# Fitting an antibody Fv to a DUF4258 protein

A threonine at the very end of the target chain lay between the two variable domains of an antibody, within reach of both VH and VL. The target was a DUF4258 domain-containing protein from a Chloroflexota bacterium, and the rest of the site spread across several strands, nearby loops and a helix.

Target sequence: MVEGGELRYSRHANERMAAQGITREMVAAALSAPDVTVEGDTATEYNTPVGDRMMRVVVATRRDPRIVVTVYWLET

Starting Fv: VH: EVQLVESGGGLVQPGGSLRLSCAASGYTSDDNYMNWVRQAPGKGLEWVGMIMERVGNTRYNQKFKDRFTISVDKSKNTLYLQMNSLRAEDTAVYYCARDDLSDNGGTMYYWGQGTLVTVSS VL: DIQMTQSPSSLSASVGDRVTITCRASKTLYKTLAWYQQKPGKAPKLLIYSASSLQSGVPSRFSGSGSGTDFTLTISSLQPEDFATYYCQQDAFRQVTFGQGTKVEIK

The predicted pose of the binder on its target:
Amino acid sequence: MVEGGELRYSRHANERMAAQGITREMVAAALSAPDVTVEGDTATEYNTPVGDRMMRVVVATRRDPRIVVTVYWLET
Amino acid sequence: EVQLVESGGGLVQPGGSLRLSCAASGYTSDDNYMNWVRQAPGKGLEWVGMIMERVGNTRYNQKFKDRFTISVDKSKNTLYLQMNSLRAEDTAVYYCARDDLSDNGGTMYYWGQGTLVTVSS
Amino acid sequence: DIQMTQSPSSLSASVGDRVTITCRASKTLYKTLAWYQQKPGKAPKLLIYSASSLQSGVPSRFSGSGSGTDFTLTISSLQPEDFATYYCQQDAFRQVTFGQGTKVEIK
């Protein structure tokens, strides 16, 4: 159960979310039903549309509970 | 101002290896993606891969994943591209490019001048 | 994954002409698209991000439009320094993809 699993947020991610108006609900939705998932060696990237923009959530994959490393809007 | 300078290009035989460097200056944050983009003579731009400097996560164009490795030495502000098993079709100018994740991401605003790699017998 | 197709591949135009270049994506990008200019022997230069946002320092004769799958770069009055190759770019999917490029040449 991906959405039901515990998520923690890095200080960096919390700061960006506050500055960008990104809520934890938006992040949870993106992680539960992402448009694109790209697995890397130290993190997984989740891209999902939010309105007319794309949001990227970066999650460290070697941590339990999972840690949201950063979140930002894609401009390309 | 951010500056990027590639080096390490040159002539190499097929099957050989080469490591490219990209020295970065003019910034102090590791909140960025660093990219390698190549361009064969007379051809378009082709993305090679990227690394998120802060956490070391890499993404590759699938066609290069088994031969090319991207790394960063944060103490030297230097990005590397290790290229192995080189082929003639790898002949190109290799650019490094920085996506500065100040607020938003996905764009490559800062580019180096490029370094030429020629793979030829 | 995603295909990015630019039209035309090349065009010839005169100083003062209005030039339009299109980029078509095989899947919706919403507004997540950038345009770059590249002159011979030089690195690409970012012009437009988020489909229509003008990068700082880029002349206002450049504009971008579109969302979804069809995007347009327009130069309202072509200047001598605008003869170059133009690329669209996306990073919303598994790989970063550039269009194949559009070369704008003097007529």

All structures and binding effects described here were computed rather than measured, and they may be mistaken. Numbering runs sequentially along each chain instead of following an antibody scheme. Binder residues carry the label VH or VL, and unlabelled residues belong to the target.

In the starting model, VH met H12 and R16 on the helix, the loop around D41 and the strand residue E45. VL covered V36, M54 and L74, and both domains touched the tail, E75 and T76. This design served as the first lead.

## 1. VL L33→F

The calculation strongly disfavored VL L33→F in CDR-L1. The leucine had only grazed E75 and T76, and with phenylalanine the complex could not be modelled reliably. Such light contacts did not explain the result, although the larger ring may have disturbed packing within VL. The starting design remained the current lead.

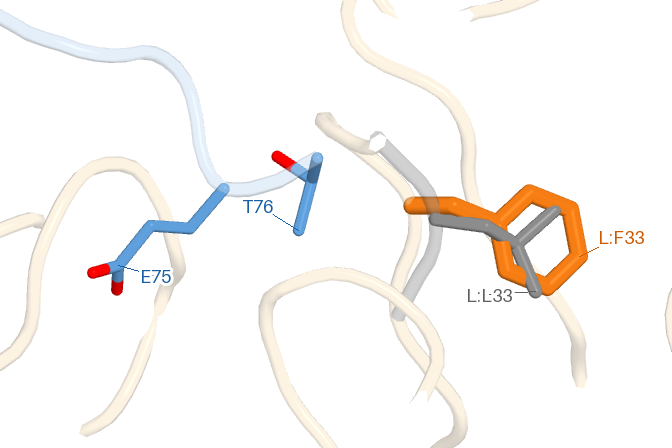
VL L33→F is laid onto the earlier pose near E75 and T76, with the old side chain gray, the new one orange and target residues blue. Each close-up shows one of several predicted models, with close polar atoms joined by dashes; some don't hold up in repeat predictions, and the text doesn't count them.

## 2. VL A92→L

VL A92→L, in CDR-L3, was predicted to be very helpful. Alanine had rested against M54 and hydrogen-bonded to N47 through its backbone. Leucine reached V36, N47, M54 and L74, while its backbone bonded to R56 and the main chain of T76. A few VH contacts also changed, with VH M52 moving from T70 to V58.

The likely explanation was that leucine filled a largely hydrophobic patch that a methyl group could not cover. This mutant became the current lead.

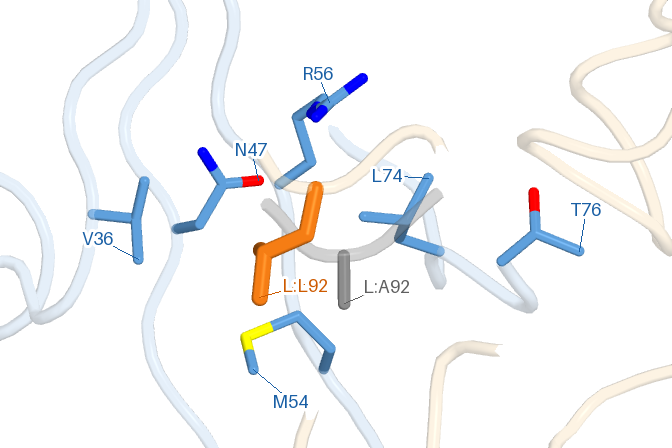
VL A92→L is shown among target V36, N47, M54, R56, L74 and T76.

## 3. VH S102→L

In CDR-H3, VH S102→L was predicted to be harmless but offered no advantage. Serine had made a backbone hydrogen bond to Q20, whereas leucine merely brushed R16. A hydrophobic side chain generally pays when it is buried, and this one apparently found little to cover. The substitution was not kept.

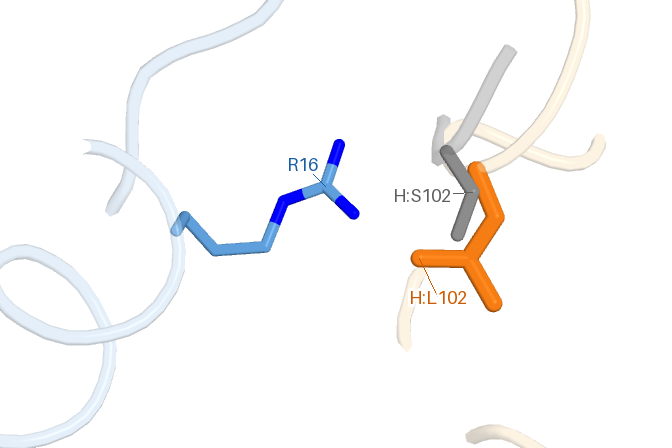
VH S102→L appears beside target R16.

## 4. VL R94→Q

The calculation favored VL R94→Q in CDR-L3. Arginine had made only glancing contact with V38, but glutamine hydrogen-bonded to the backbone of E39. Elsewhere, VH T58 gained hydrogen bonds to D41, and VL S50 lost one to E75.

The shorter, neutral amide seemed better placed to meet the target's main chain. It joined VL A92→L in the current lead.

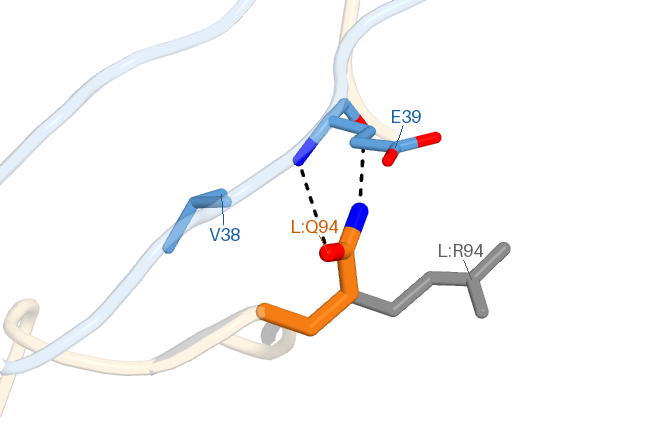
VL R94→Q is drawn with target V38 and E39.

## 5. VH M52→Y

VH M52→Y, in CDR-H2, was predicted to be very harmful. Methionine had lain against V58, and tyrosine leaned on V69 instead. Across the interface, T76 lost its packing with VL A34 and its main-chain bonds to VH G105 and VL S50. A rigid ring may have fitted poorly where flexible methionine could adapt, with effects reaching the tail. Methionine was retained.

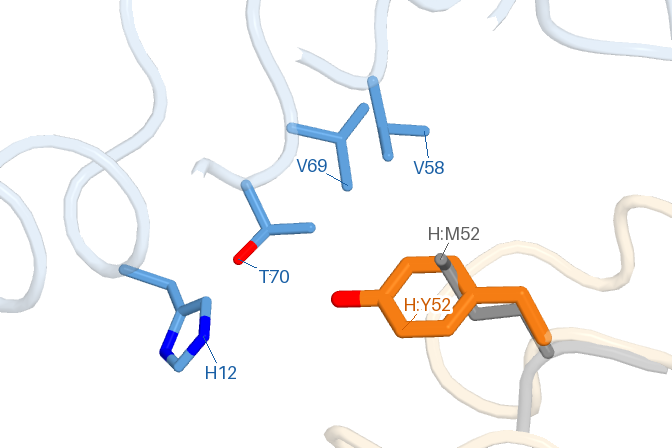
VH M52→Y is shown with target H12, V58, V69 and T70.

## 6. VL Q90→H

The CDR-L3 substitution VL Q90→H was disfavored by the calculation. Both residues scarcely reached T76, and the mutant even added contacts elsewhere, including hydrogen bonds from VH D31 to T70 and from VH R54 to the V69 backbone. The contacts therefore left the outcome unexplained. The current lead stood.

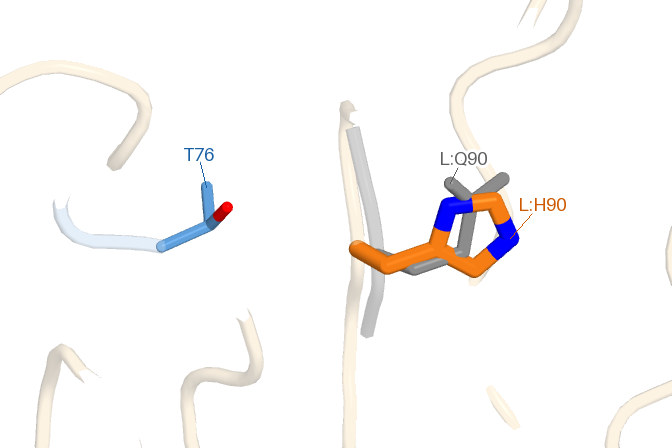
VL Q90→H appears near target T76.

## 7. VH Y33→L

The calculation strongly disfavored VH Y33→L in CDR-H1. Tyrosine had both packed against E45 and hydrogen-bonded to it, while leucine only skimmed H12. The binder shifted, losing a VH T58 bond to D41 and the contacts of VH G105 and VH T107 with T76. A branched aliphatic group was apparently a poor replacement for the flat ring, and tyrosine stayed.

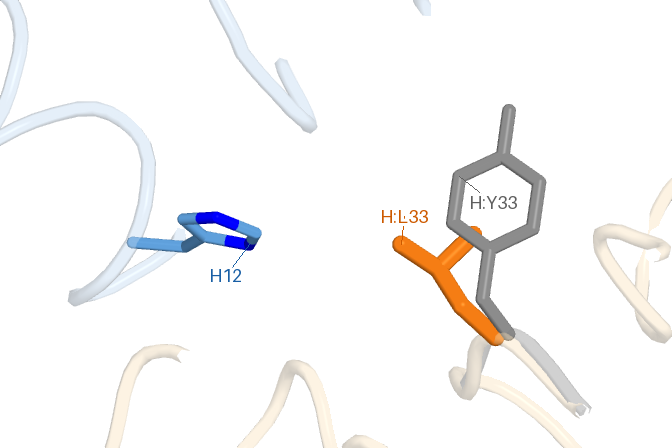
VH Y33→L is shown near target H12, with the old binder laid onto the new pose.

## 8. VH D31→Y

VH D31→Y, also in CDR-H1, was predicted to be very harmful. Aspartate had formed a salt bridge with R16 and met H12 through packing and a hydrogen bond. The mutant adopted a different pose, with tyrosine bonded to the T42 backbone and lying against T42, A43, A60 and V69.

Removing the charge probably released an anchor on the helix, for which the new packing did not compensate. The mutant was set aside.

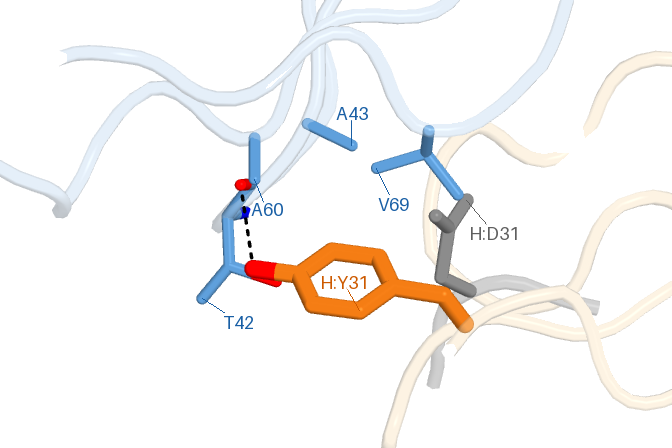
VH D31→Y is drawn with target T42, A43, A60 and V69, with the old binder laid onto the new pose.

## 9. VL T32→I

In CDR-L1, VL T32→I was predicted to be harmful. Isoleucine preserved threonine's packing against M54 and L74 and added E75. Despite some gains elsewhere, VH G105 lost its main-chain bonds to E75 and T76, suggesting that the extra bulk nudged the tail away from CDR-H3. Threonine was kept.

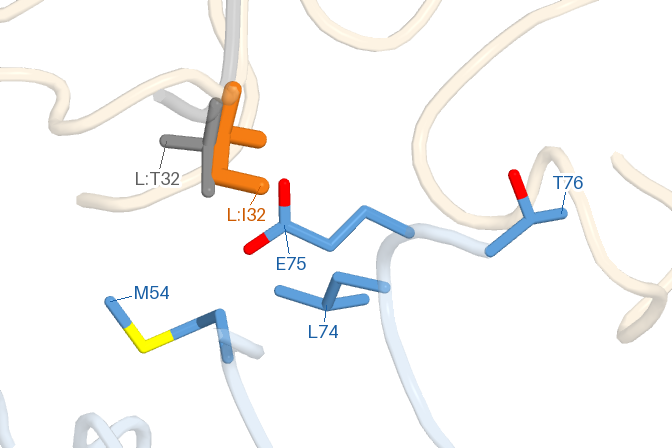
VL T32→I appears with target M54, L74, E75 and T76.

## 10. VL F93→L

The calculation disfavored VL F93→L in CDR-L3. Either side chain rested on V36, and the mutant gained a bond from the VL L92 backbone to R56. These contacts gave no clear reason for the decline, though the ring may have covered V36 better or supported the loop. The current lead was unchanged.

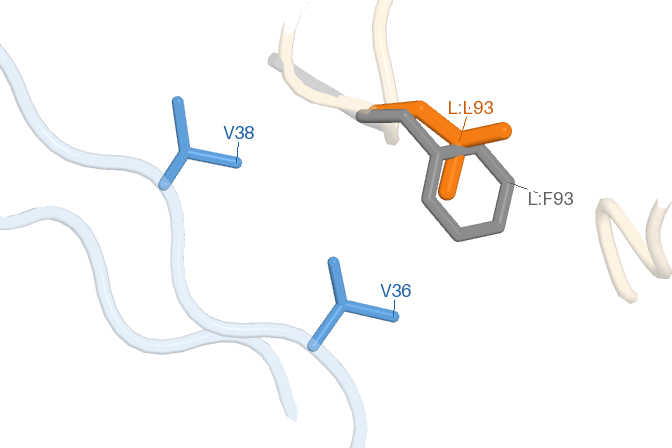
VL F93→L is shown beside target V36 and V38.

## 11. VH N57→R

VH N57→R, in CDR-H2, was strongly disfavored by the calculation. Asparagine had nestled against G40 and A43 while hydrogen-bonding to the backbones of D41, T42 and A43. With arginine, the binder docked differently and formed a salt bridge to D64. The long, charged side chain presumably could not reproduce asparagine's fit to the loop, and it was not carried forward.

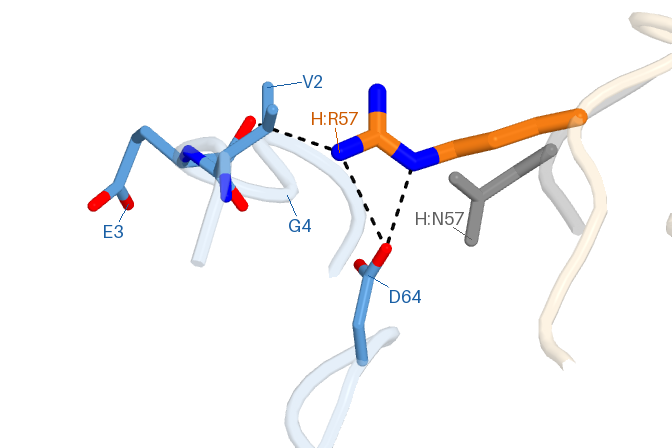
VH N57→R appears with target V2, E3, G4 and D64, with the old binder laid onto the new pose.

## 12. VH N57→S

At the same position, VH N57→S was predicted to be very harmful. Serine kept the bonds to the D41, T42 and A43 backbones, added one to the D41 side chain, and packed against T42 and A43 rather than G40 and A43. However, VH G105 lost its main-chain bonds to E75 and T76.

The local contacts did not explain so large a penalty. Possibly the shorter side chain satisfied the loop only at the expense of alignment at the tail. Asparagine remained.

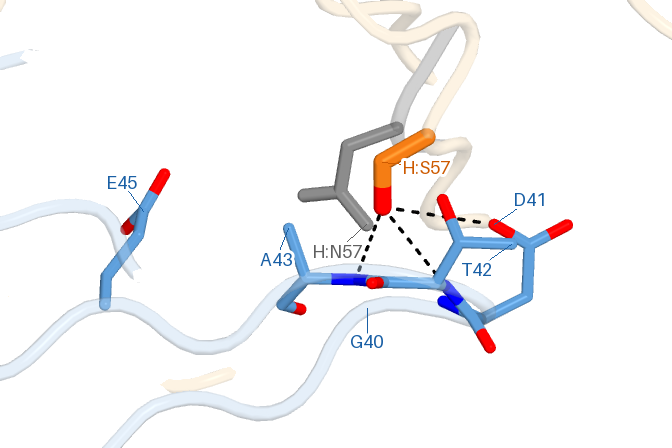
VH N57→S is drawn with target G40, D41, T42, A43 and E45.

## 13. VL D91→F

The CDR-L3 mutant VL D91→F was predicted to be harmful. Its backbone still bonded to R56, but aspartate's salt bridge to that residue gave way to packing against L74 and T76. VH gained several contacts while losing the VH G105 bond to T76. Pairing the charge of R56 seemed worth more than the added nonpolar contact, and aspartate was retained.

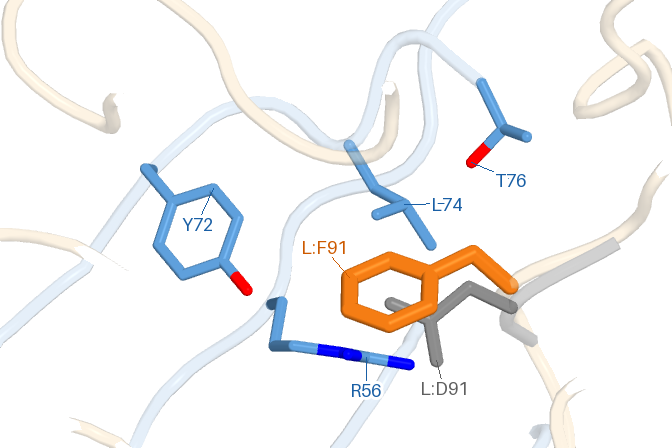
VL D91→F is shown among target R56, Y72, L74 and T76.

## 14. VH Y33→H

The calculation was essentially indifferent to VH Y33→H in CDR-H1. Histidine gave up tyrosine's hydrogen bond and packing with E45 and settled against Y72. Since leucine had fared much worse here, a flat ring with some polarity appeared to matter more than the E45 bond itself. The current lead kept tyrosine.

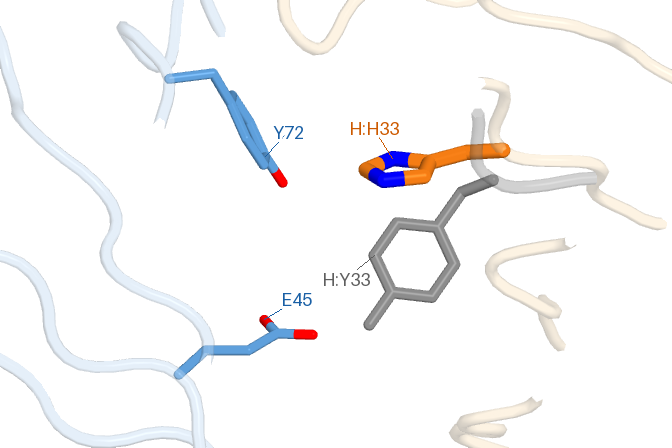
VH Y33→H appears with target E45 and Y72.

## 15. VL S50→P

VL S50→P, in CDR-L2, was disfavored by the calculation. Serine had made main-chain bonds with E75 and T76, and its hydroxyl had bonded to the E75 backbone. Proline simply pressed against E75, while VH G105 and VH T107 lost contacts with T76. Proline has neither a backbone NH nor a hydroxyl, which probably outweighed the contacts gained in CDR-H2. Serine stayed.

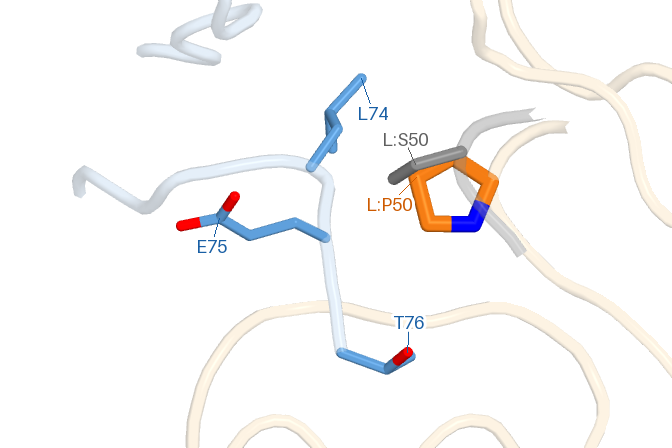
VL S50→P is shown beside target L74, E75 and T76.

## What the target wanted from a binder

The best design was VL A92→L + VL R94→Q, which the calculation strongly favored over the start and modelled with a confident interface.

Final Fv: VH: EVQLVESGGGLVQPGGSLRLSCAASGYTSDDNYMNWVRQAPGKGLEWVGMIMERVGNTRYNQKFKDRFTISVDKSKNTLYLQMNSLRAEDTAVYYCARDDLSDNGGTMYYWGQGTLVTVSS VL: DIQMTQSPSSLSASVGDRVTITCRASKTLYKTLAWYQQKPGKAPKLLIYSASSLQSGVPSRFSGSGSGTDFTLTISSLQPEDFATYYCQQDLFQQVTFGQGTKVEIK

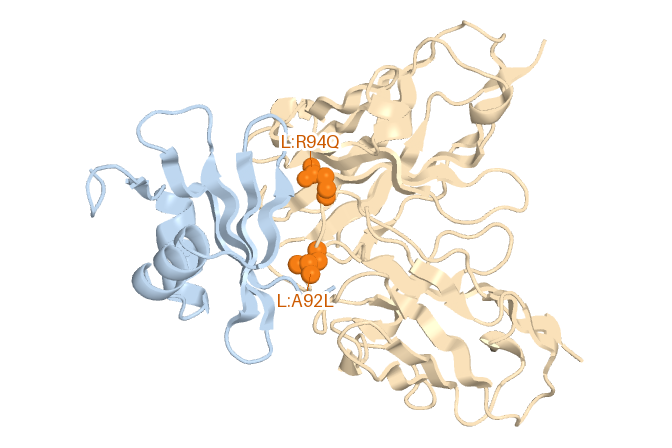
The final complex shows the target in pale blue and the binder in pale orange, with the side chains changed from the start as orange spheres.

On VL, the predictions favored leucine at VL 92 to cover V36, M54 and L74, and a neutral amide at VL 94 to meet the E39 backbone. They also preferred an acid at VL 91 opposite R56, an aromatic ring at VL 93, and small hydroxyl-bearing residues at VL 32 and VL 50 near the tail.

On VH, they favored an acid at VH 31 facing H12 and R16, tyrosine or histidine at VH 33, flexible methionine at VH 52, and asparagine at VH 57 against the backbone from D41 to A43.

The predictions argued against introducing rings at VH 31, VH 52, VL 33, VL 90 or VL 91, and against trading salt bridges or hydrogen bonds to the tail for extra packing. Added bulk was favored only where a small side chain faced a hydrophobic patch with apparent room to spare.